Designing a minibinder against an Acidobacteriota thioesterase

This site on a thioesterase from an Acidobacteriota bacterium mixes oily leucines and phenylalanines with positively charged arginines. A binder must cover the nonpolar surface while accommodating charges that prefer water.

Target sequence: MLLLFRFLRVVIASIFRSRIDPLGESIVHFLVLPHDCDLNIHLNAGRYLSFMDVARIDLIGRTRLGRGLLKKGWRPIMGGCQVLYRREIRPFERFRIRSRVIGWDEKWFYLEHIAEKGADTFCAKATVRTLIRGKSGNVKPQDVLALVGAEGLRSPEYETF

Starting binder, 80 residues: RRRRDDDDDDDEDELKFNFLVFVLTYKIESKLFKKQLKYLKKNGASPKERYKLYSEFSVGFYEAFFEFLDDFIRILERRN

Modelled complex:
């Protein structure tokens, strides 16, 4: 798919970028190009989600969770997504996606992706619910956090779906 | 607080890093493209199918190149 170069760029970069805390924030920058846009000359709604998927790789990689998930053969599965769109991003505009884990319960991780252009112009927000699937069934968030020594970390307060 | 000399060194390191990531991405994707093209030619793929693969690679390169240039410009604009 057309995002393969962008995906690989982020994967390679995340291997060498500094570690962030499990509750830390990942920031990935992108440039909107004409083919990312729909007929209304702005970033396609589905393409937002694709960029957010790419940005999530940086978060998982830099929290070191990604290495642990691969080693255990555990797979993240998206169980739901809500997206709020507020502002357009046009061709050749810079934007960034800020990604973080906002909380968890006994079954789900909740992640937030915020797309911004300029220094402070809010464009879109997605809240994503993610299940971790292991070989013998679902893996509890605390066991996932144990991969990076964070099993004692308490979930922040967050708004449910 | 933050020193400008430190920021300039960090900017230069970021530029070098971004360039290396771009080059590695291109090298890996170029190898994959060549393998896929060879496979298509060996298996009698039509010229249309081969051209589609070439077009997809070219668009991907275009994306990576423009993002690299934009990062370069952004860092220069940030030099304060």
């Amino acid at each position: 798919m057309l995002l393969l170069f962008r995906f690989l760029r982020v994967v390679i970069a995340s291997i060498f970028r500094s570690r962030i805390d499990p509750l830390g924030e990942s920031i990935v920058h992108f440039l909107v190009l004409p083919h990312d846009c729909d007929l209304n000359i702005h970033l396609n709604a589905g393409r937002y989600l694709s960029f957010m998927d790419v940005a999530r790789i940086d978060l998982i990689g830099r929290t070191r969770l990604g290495r642990g998930l691969l080693k255990k053969g555990w797979r993240p599965i998206m169980g739901g997504c809500q997206v709020l769109y507020r502002r357009e991003i046009r061709p050749f505009e810079r934007f960034r996606i800020r990604s973080r884990v906002i909380g968890w319960d006994e079954k789900w991780f909740y992640l937030e992706h915020i797309a911004e252009k300029g220094a402070d112009t809010f464009c879109a927000k997605a809240t994503v619910r993610t299940l971790i699937r292991g070989k013998s069934g679902n893996v509890k968030p605390q066991d996932v956090l144990a991969l990076v020594g964070a099993e004692g970390l308490r979930s922040p307060e967050y708004e449910t779906f | 607080r933050r020193r400008r000399d430190d920021d300039d060194d960090d900017d230069e390191d970021e530029l070098k890093f971004n360039f290396l990531v771009f080059v590695l991405t291109y090298k890996i994707e170029s190898k994959l493209f060549k393998k896929q093209l060879k496979y298509l030619k060996k298996n009698g793929a039509s010229p249309k199918e081969r051209y589609k693969l070439y077009s997809e690679f070219s668009v991907g390169f275009y994306e990576a190149f423009f993002e690299f240039l934009d990062d370069f410009i952004r860092i220069l604009e940030r030099r304060n």

All structures and binding effects here are computed estimates that still need experimental confirmation. Residues belong to the binder unless assigned to the target.

1. Problem: True or false: phenylalanine in place of Val21, glutamate in place of Asp70 and tyrosine in place of Glu77 would improve on the starting design. Solution: False, the variant is predicted to underperform badly. Originally, Val21 touches the target's Arg9, Ile12 and Ala13, while both acids pair with target Arg94. The variant cannot be placed reliably, leaving the cause unclear.

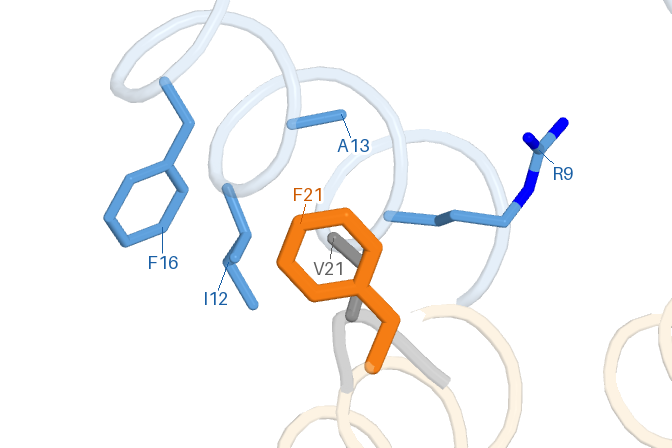
Phenylalanine (orange) in place of Val21 (gray), with target Arg9, Ile12, Ala13 and Phe16 (blue). Only one of the repeated predictions is pictured each time, with dashes for its possible hydrogen bonds; the description keeps to bonds found in a majority of the models.

2. Problem: Determine whether binding rises with leucine in place of Phe17, glycine in place of Val59 and aspartate in place of Glu63. Solution: No, predicted binding falls. Phe17 normally meets the target's Ala13, Phe16 and Arg17, while Val59 and Glu63 meet its His35. Glycine may loosen the second helix, but the new binding geometry is too uncertain to say.

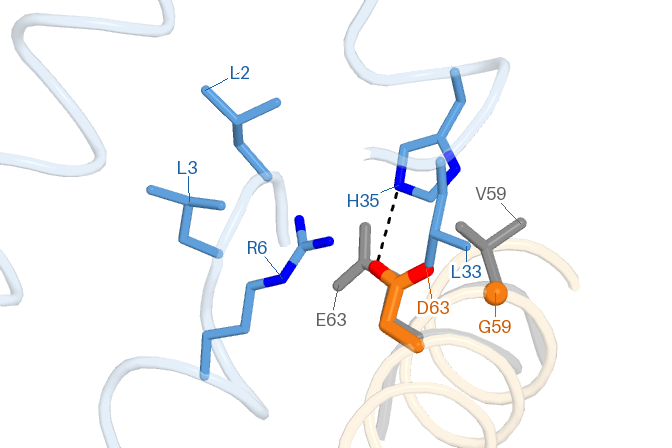
Aspartate in place of Glu63 and glycine in place of Val59, with target Arg6, Leu33 and His35.

3. Problem: Sort alanine in place of Asp70: stronger binder, weaker binder or no change. Solution: A much stronger predicted binder, and the new running best. Alanine still touches target Leu31 and Arg94 but gives up the salt bridge to that arginine. Stripping water from a carboxylate beside leucine probably costs more than the bridge repays.

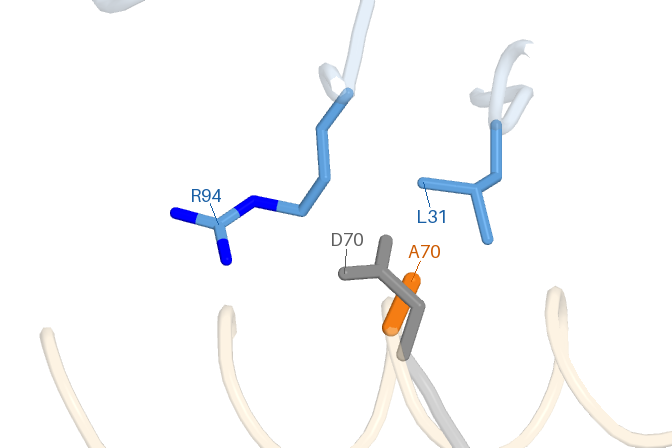
Alanine in place of Asp70, with target Leu31 and Arg94.

4. Problem: Agree or disagree: asparagine in place of Glu29, leucine in place of Phe57 and glutamine in place of Glu63 make a better binder. Solution: Disagree; modelled binding is far worse. In the running best, Glu29 and Phe57 cover target Phe5, and Glu63 pairs with target Arg6. Losing the aromatic ring may matter, but no dependable arrangement emerges to show it.

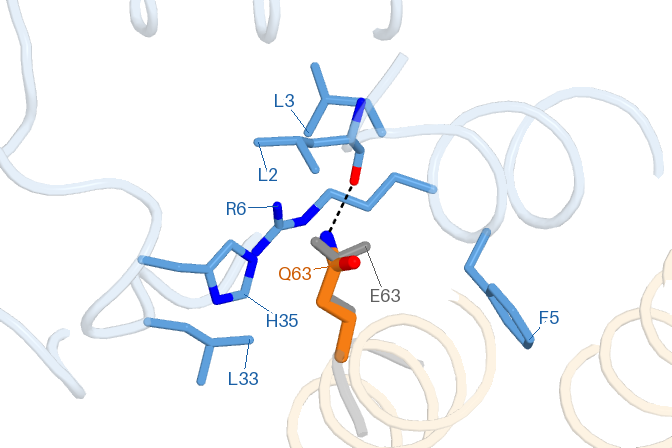
Glutamine in place of Glu63, with target Arg6, Leu33 and His35.

5. Problem: True or false: phenylalanine in place of Leu20, histidine in place of Ala64 and valine in place of Ile75 would outperform the running best. Solution: True, as computed, and all three carry forward. Phe20 reaches target Phe16, where leucine had no lasting contact. His64 keeps target Phe5 and adds target Arg9, while position 75 stays uninvolved. The rings plausibly cover more surface, though neither is tested alone.

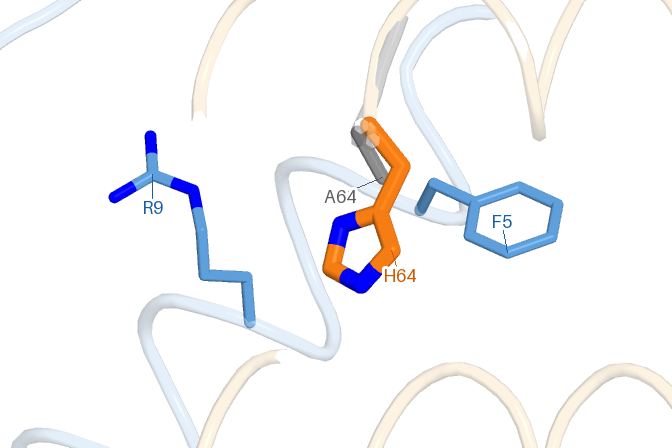
Histidine in place of Ala64, with target Phe5 and Arg9.

6. Problem: Determine whether binding rises with lysine in place of Phe20, glutamine in place of Glu67 and alanine in place of Ile73. Solution: No, predicted binding stays flat. Lys20 lets go of target Phe16. Gln67 drops salt bridges to target Arg6 and Arg9 but hydrogen bonds to the target backbone at His29 as well as Leu31. Position 73 still grazes target Arg94. Gains and losses may cancel.

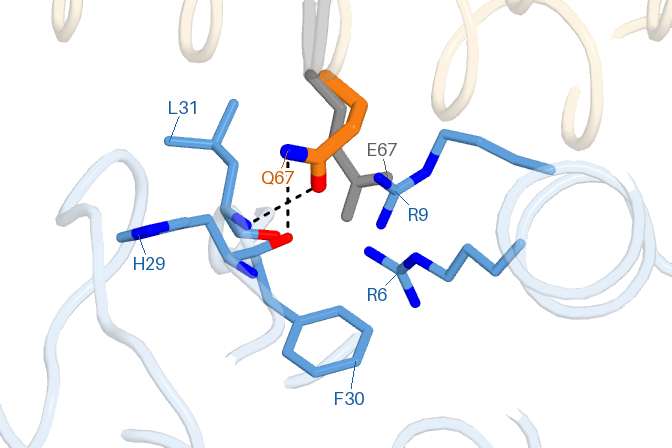
Glutamine in place of Glu67, with target Arg6, Arg9, His29 and Leu31.

7. Problem: Sort alanine in place of Glu29, serine in place of Glu56 and glutamine in place of Glu67: stronger, weaker or unchanged. Solution: Predicted stronger, so this becomes the running best. Ala29 keeps the target's Phe5 but loses its Leu4 and Leu8, and Ser56 only brushes its Met1. Gln67 again makes its backbone hydrogen bonds. Removing acids near nonpolar surface may help, although the mutations cannot be credited separately.

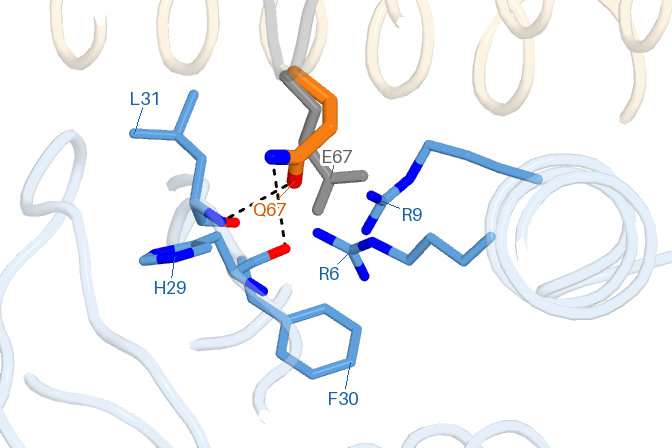
Glutamine in place of Glu67, with target His29, Phe30 and Leu31.

8. Problem: Agree or disagree: tryptophan in place of Glu63 makes a better binder. Solution: Disagree; it is expected to bind worse. The ring reaches target Leu2, Pro34 and Phe92, sacrificing the salt bridge to target Arg6 and the hydrogen bond to target His35. Tyr62 and Phe66 also lose target Leu33, suggesting that the bulk displaces its neighbours.

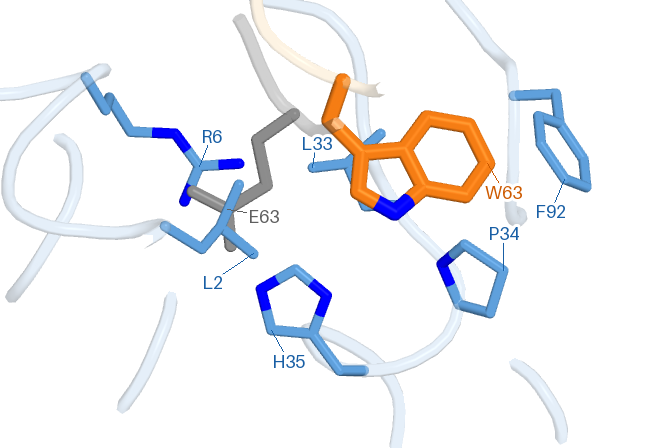
Tryptophan in place of Glu63, with target Arg6, Leu33, Pro34 and Phe92.

9. Problem: True or false: isoleucine in place of both Leu32 and Arg50, with serine in place of Ile73, would outperform the running best. Solution: False, the prediction is a tie. Ile32 settles against target Leu4, position 50 stays off the interface, and Ser73, like isoleucine, skims target Arg94. These positions seem peripheral.

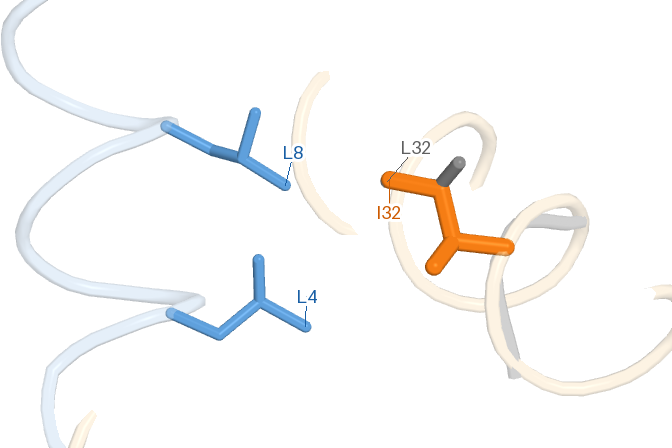
Isoleucine in place of Leu32, with target Leu4 and Leu8.

10. Problem: Determine whether binding rises with methionine in place of Leu32, isoleucine in place of Leu53 and asparagine in place of Glu77. Solution: No, computed binding holds level. Position 32 still brushes target Leu4 and Leu8, and position 53 stays clear. Asn77 gives up a salt bridge to target Arg94 that appears dispensable.

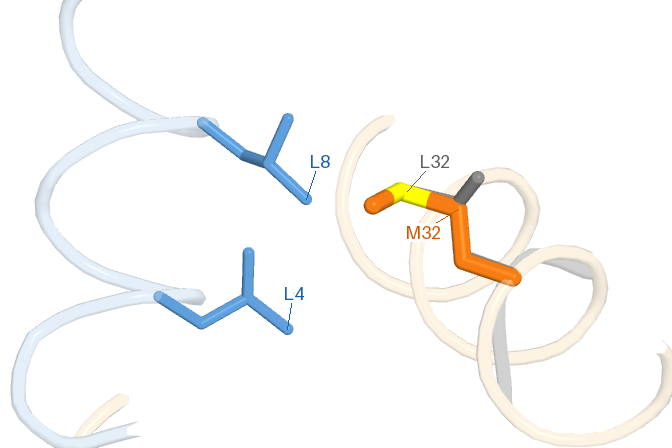
Methionine in place of Leu32, with target Leu4 and Leu8.

11. Problem: Sort serine in place of Ile73, alone: stronger, weaker or unchanged. Solution: No predicted change. A glancing contact with target Arg94 becomes a hydrogen bond, perhaps worth little because water offers the same.

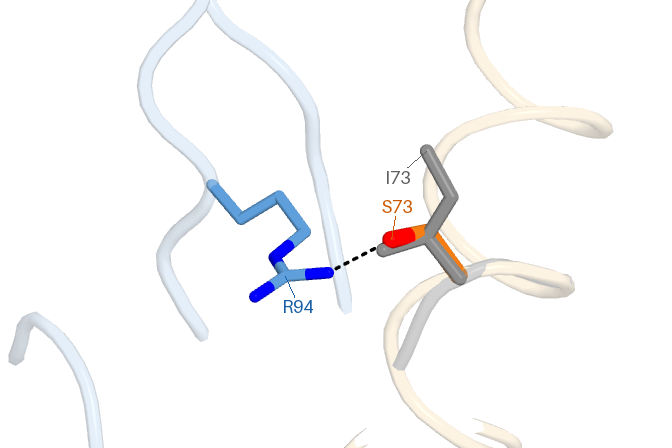
Serine in place of Ile73, with target Arg94.

12. Problem: Agree or disagree: isoleucine in place of Leu32, alone, makes a better binder. Solution: Disagree; modelled binding is about equal. Isoleucine sits more firmly against target Leu4, but reshaping this nonpolar side chain apparently adds little.

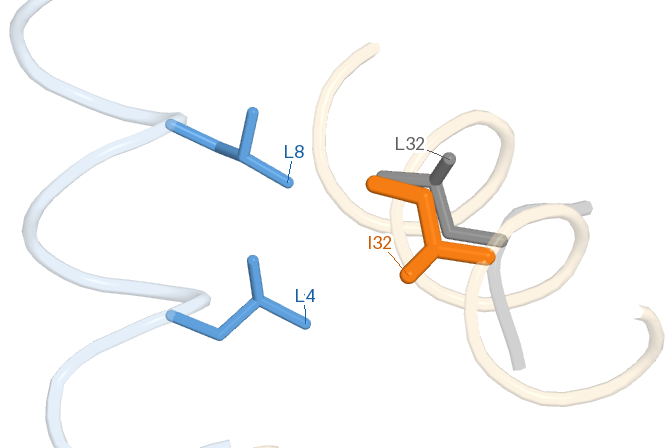
Isoleucine in place of Leu32, with target Leu4 and Leu8.

13. Problem: True or false: methionine in place of Tyr26, valine in place of Phe33 and tryptophan in place of Ala70 would outperform the running best. Solution: False, it is predicted to fall far short. Met26 closes on target Phe5, position 33 stays clear, and Trp70 adds hydrogen bonds with target Phe92 and Arg94. However, Tyr62 loses target Leu33 and His35, and Gln67 its bond to target His29. Tryptophan may pry the second helix away, though the other mutations could contribute.

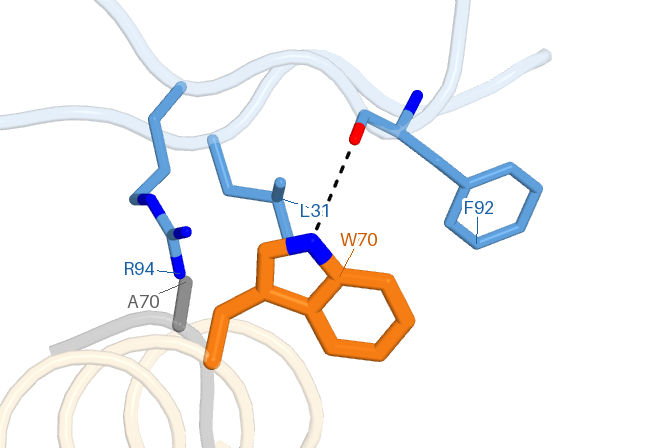
Tryptophan in place of Ala70, with target Leu31, Phe92 and Arg94.

14. Problem: Determine whether binding rises with glycine in place of Glu63. Solution: No, predicted binding stays about the same. The polar bonds to target Arg6 and His35 vanish, while Ser56 and Phe57 engage target Met1, possibly compensating. This suggests that tryptophan's penalty here comes from size more than lost charge.

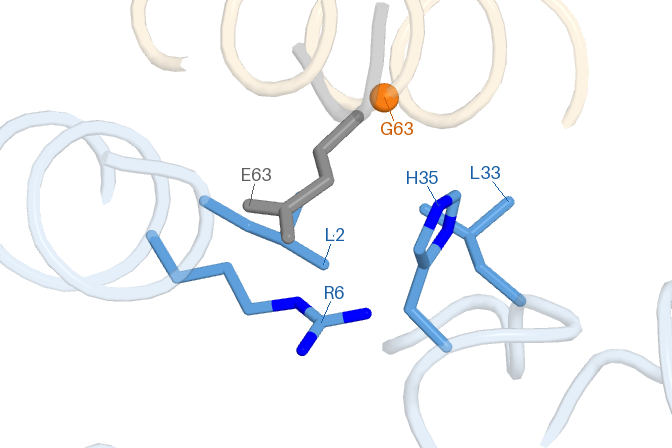
Glycine in place of Glu63, with target Arg6, Leu33 and His35.

15. Problem: Sort methionine in place of Phe17: stronger, weaker or unchanged. Solution: Essentially unchanged in the prediction. Methionine keeps the target's Phe16 while releasing its Ala13 and Arg17, so those contacts seem expendable.

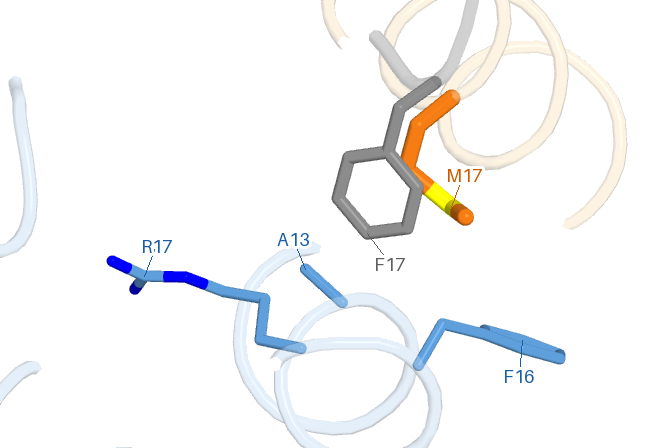
Methionine in place of Phe17, with target Ala13, Phe16 and Arg17.

16. Problem: Agree or disagree: leucine in place of Phe17, alanine in place of Leu53 and tryptophan in place of Tyr62 make a better binder. Solution: Disagree; expected binding is about equal. Leu17 retains only target Phe16, position 53 remains uninvolved, and Trp62 leaves target Leu33 and His35. The contacts do not explain why that loss is tolerated.

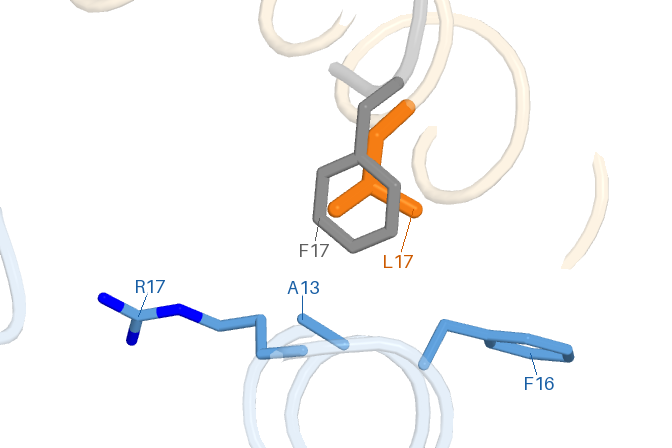
Leucine in place of Phe17, with target Ala13, Phe16 and Arg17.

The overall best is variant 7, predicted to bind far better than the start. It carries Phe20, Ala29, Ser56, His64, Gln67, Ala70 and Val75.

Final sequence: RRRRDDDDDDDEDELKFNFFVFVLTYKIASKLFKKQLKYLKKNGASPKERYKLYSSFSVGFYEHFFQFLADFIRVLERRN

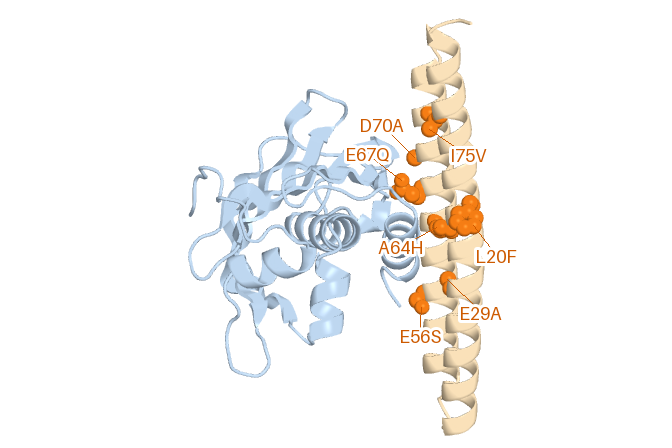
The final complex, with the target pale blue, the binder pale orange and mutated side chains as orange spheres.

The predictions favor a largely nonpolar first helix, with positions 17, 20, 21, 24, 25, 28 and 29 following the target helix from Phe5 to Arg17. Position 17 accepts phenylalanine or methionine. On the second helix, Phe57, Phe61 and His64 surround target Phe5, Tyr62 and Phe66 cover target Leu33, and neutral Gln67 bonds to the target backbone. The clearest single preference is small, uncharged alanine at 70. The predictions discourage an acid there and tryptophan at 63 or, less certainly, 70, and they give little reward for polar bonds to target Arg94.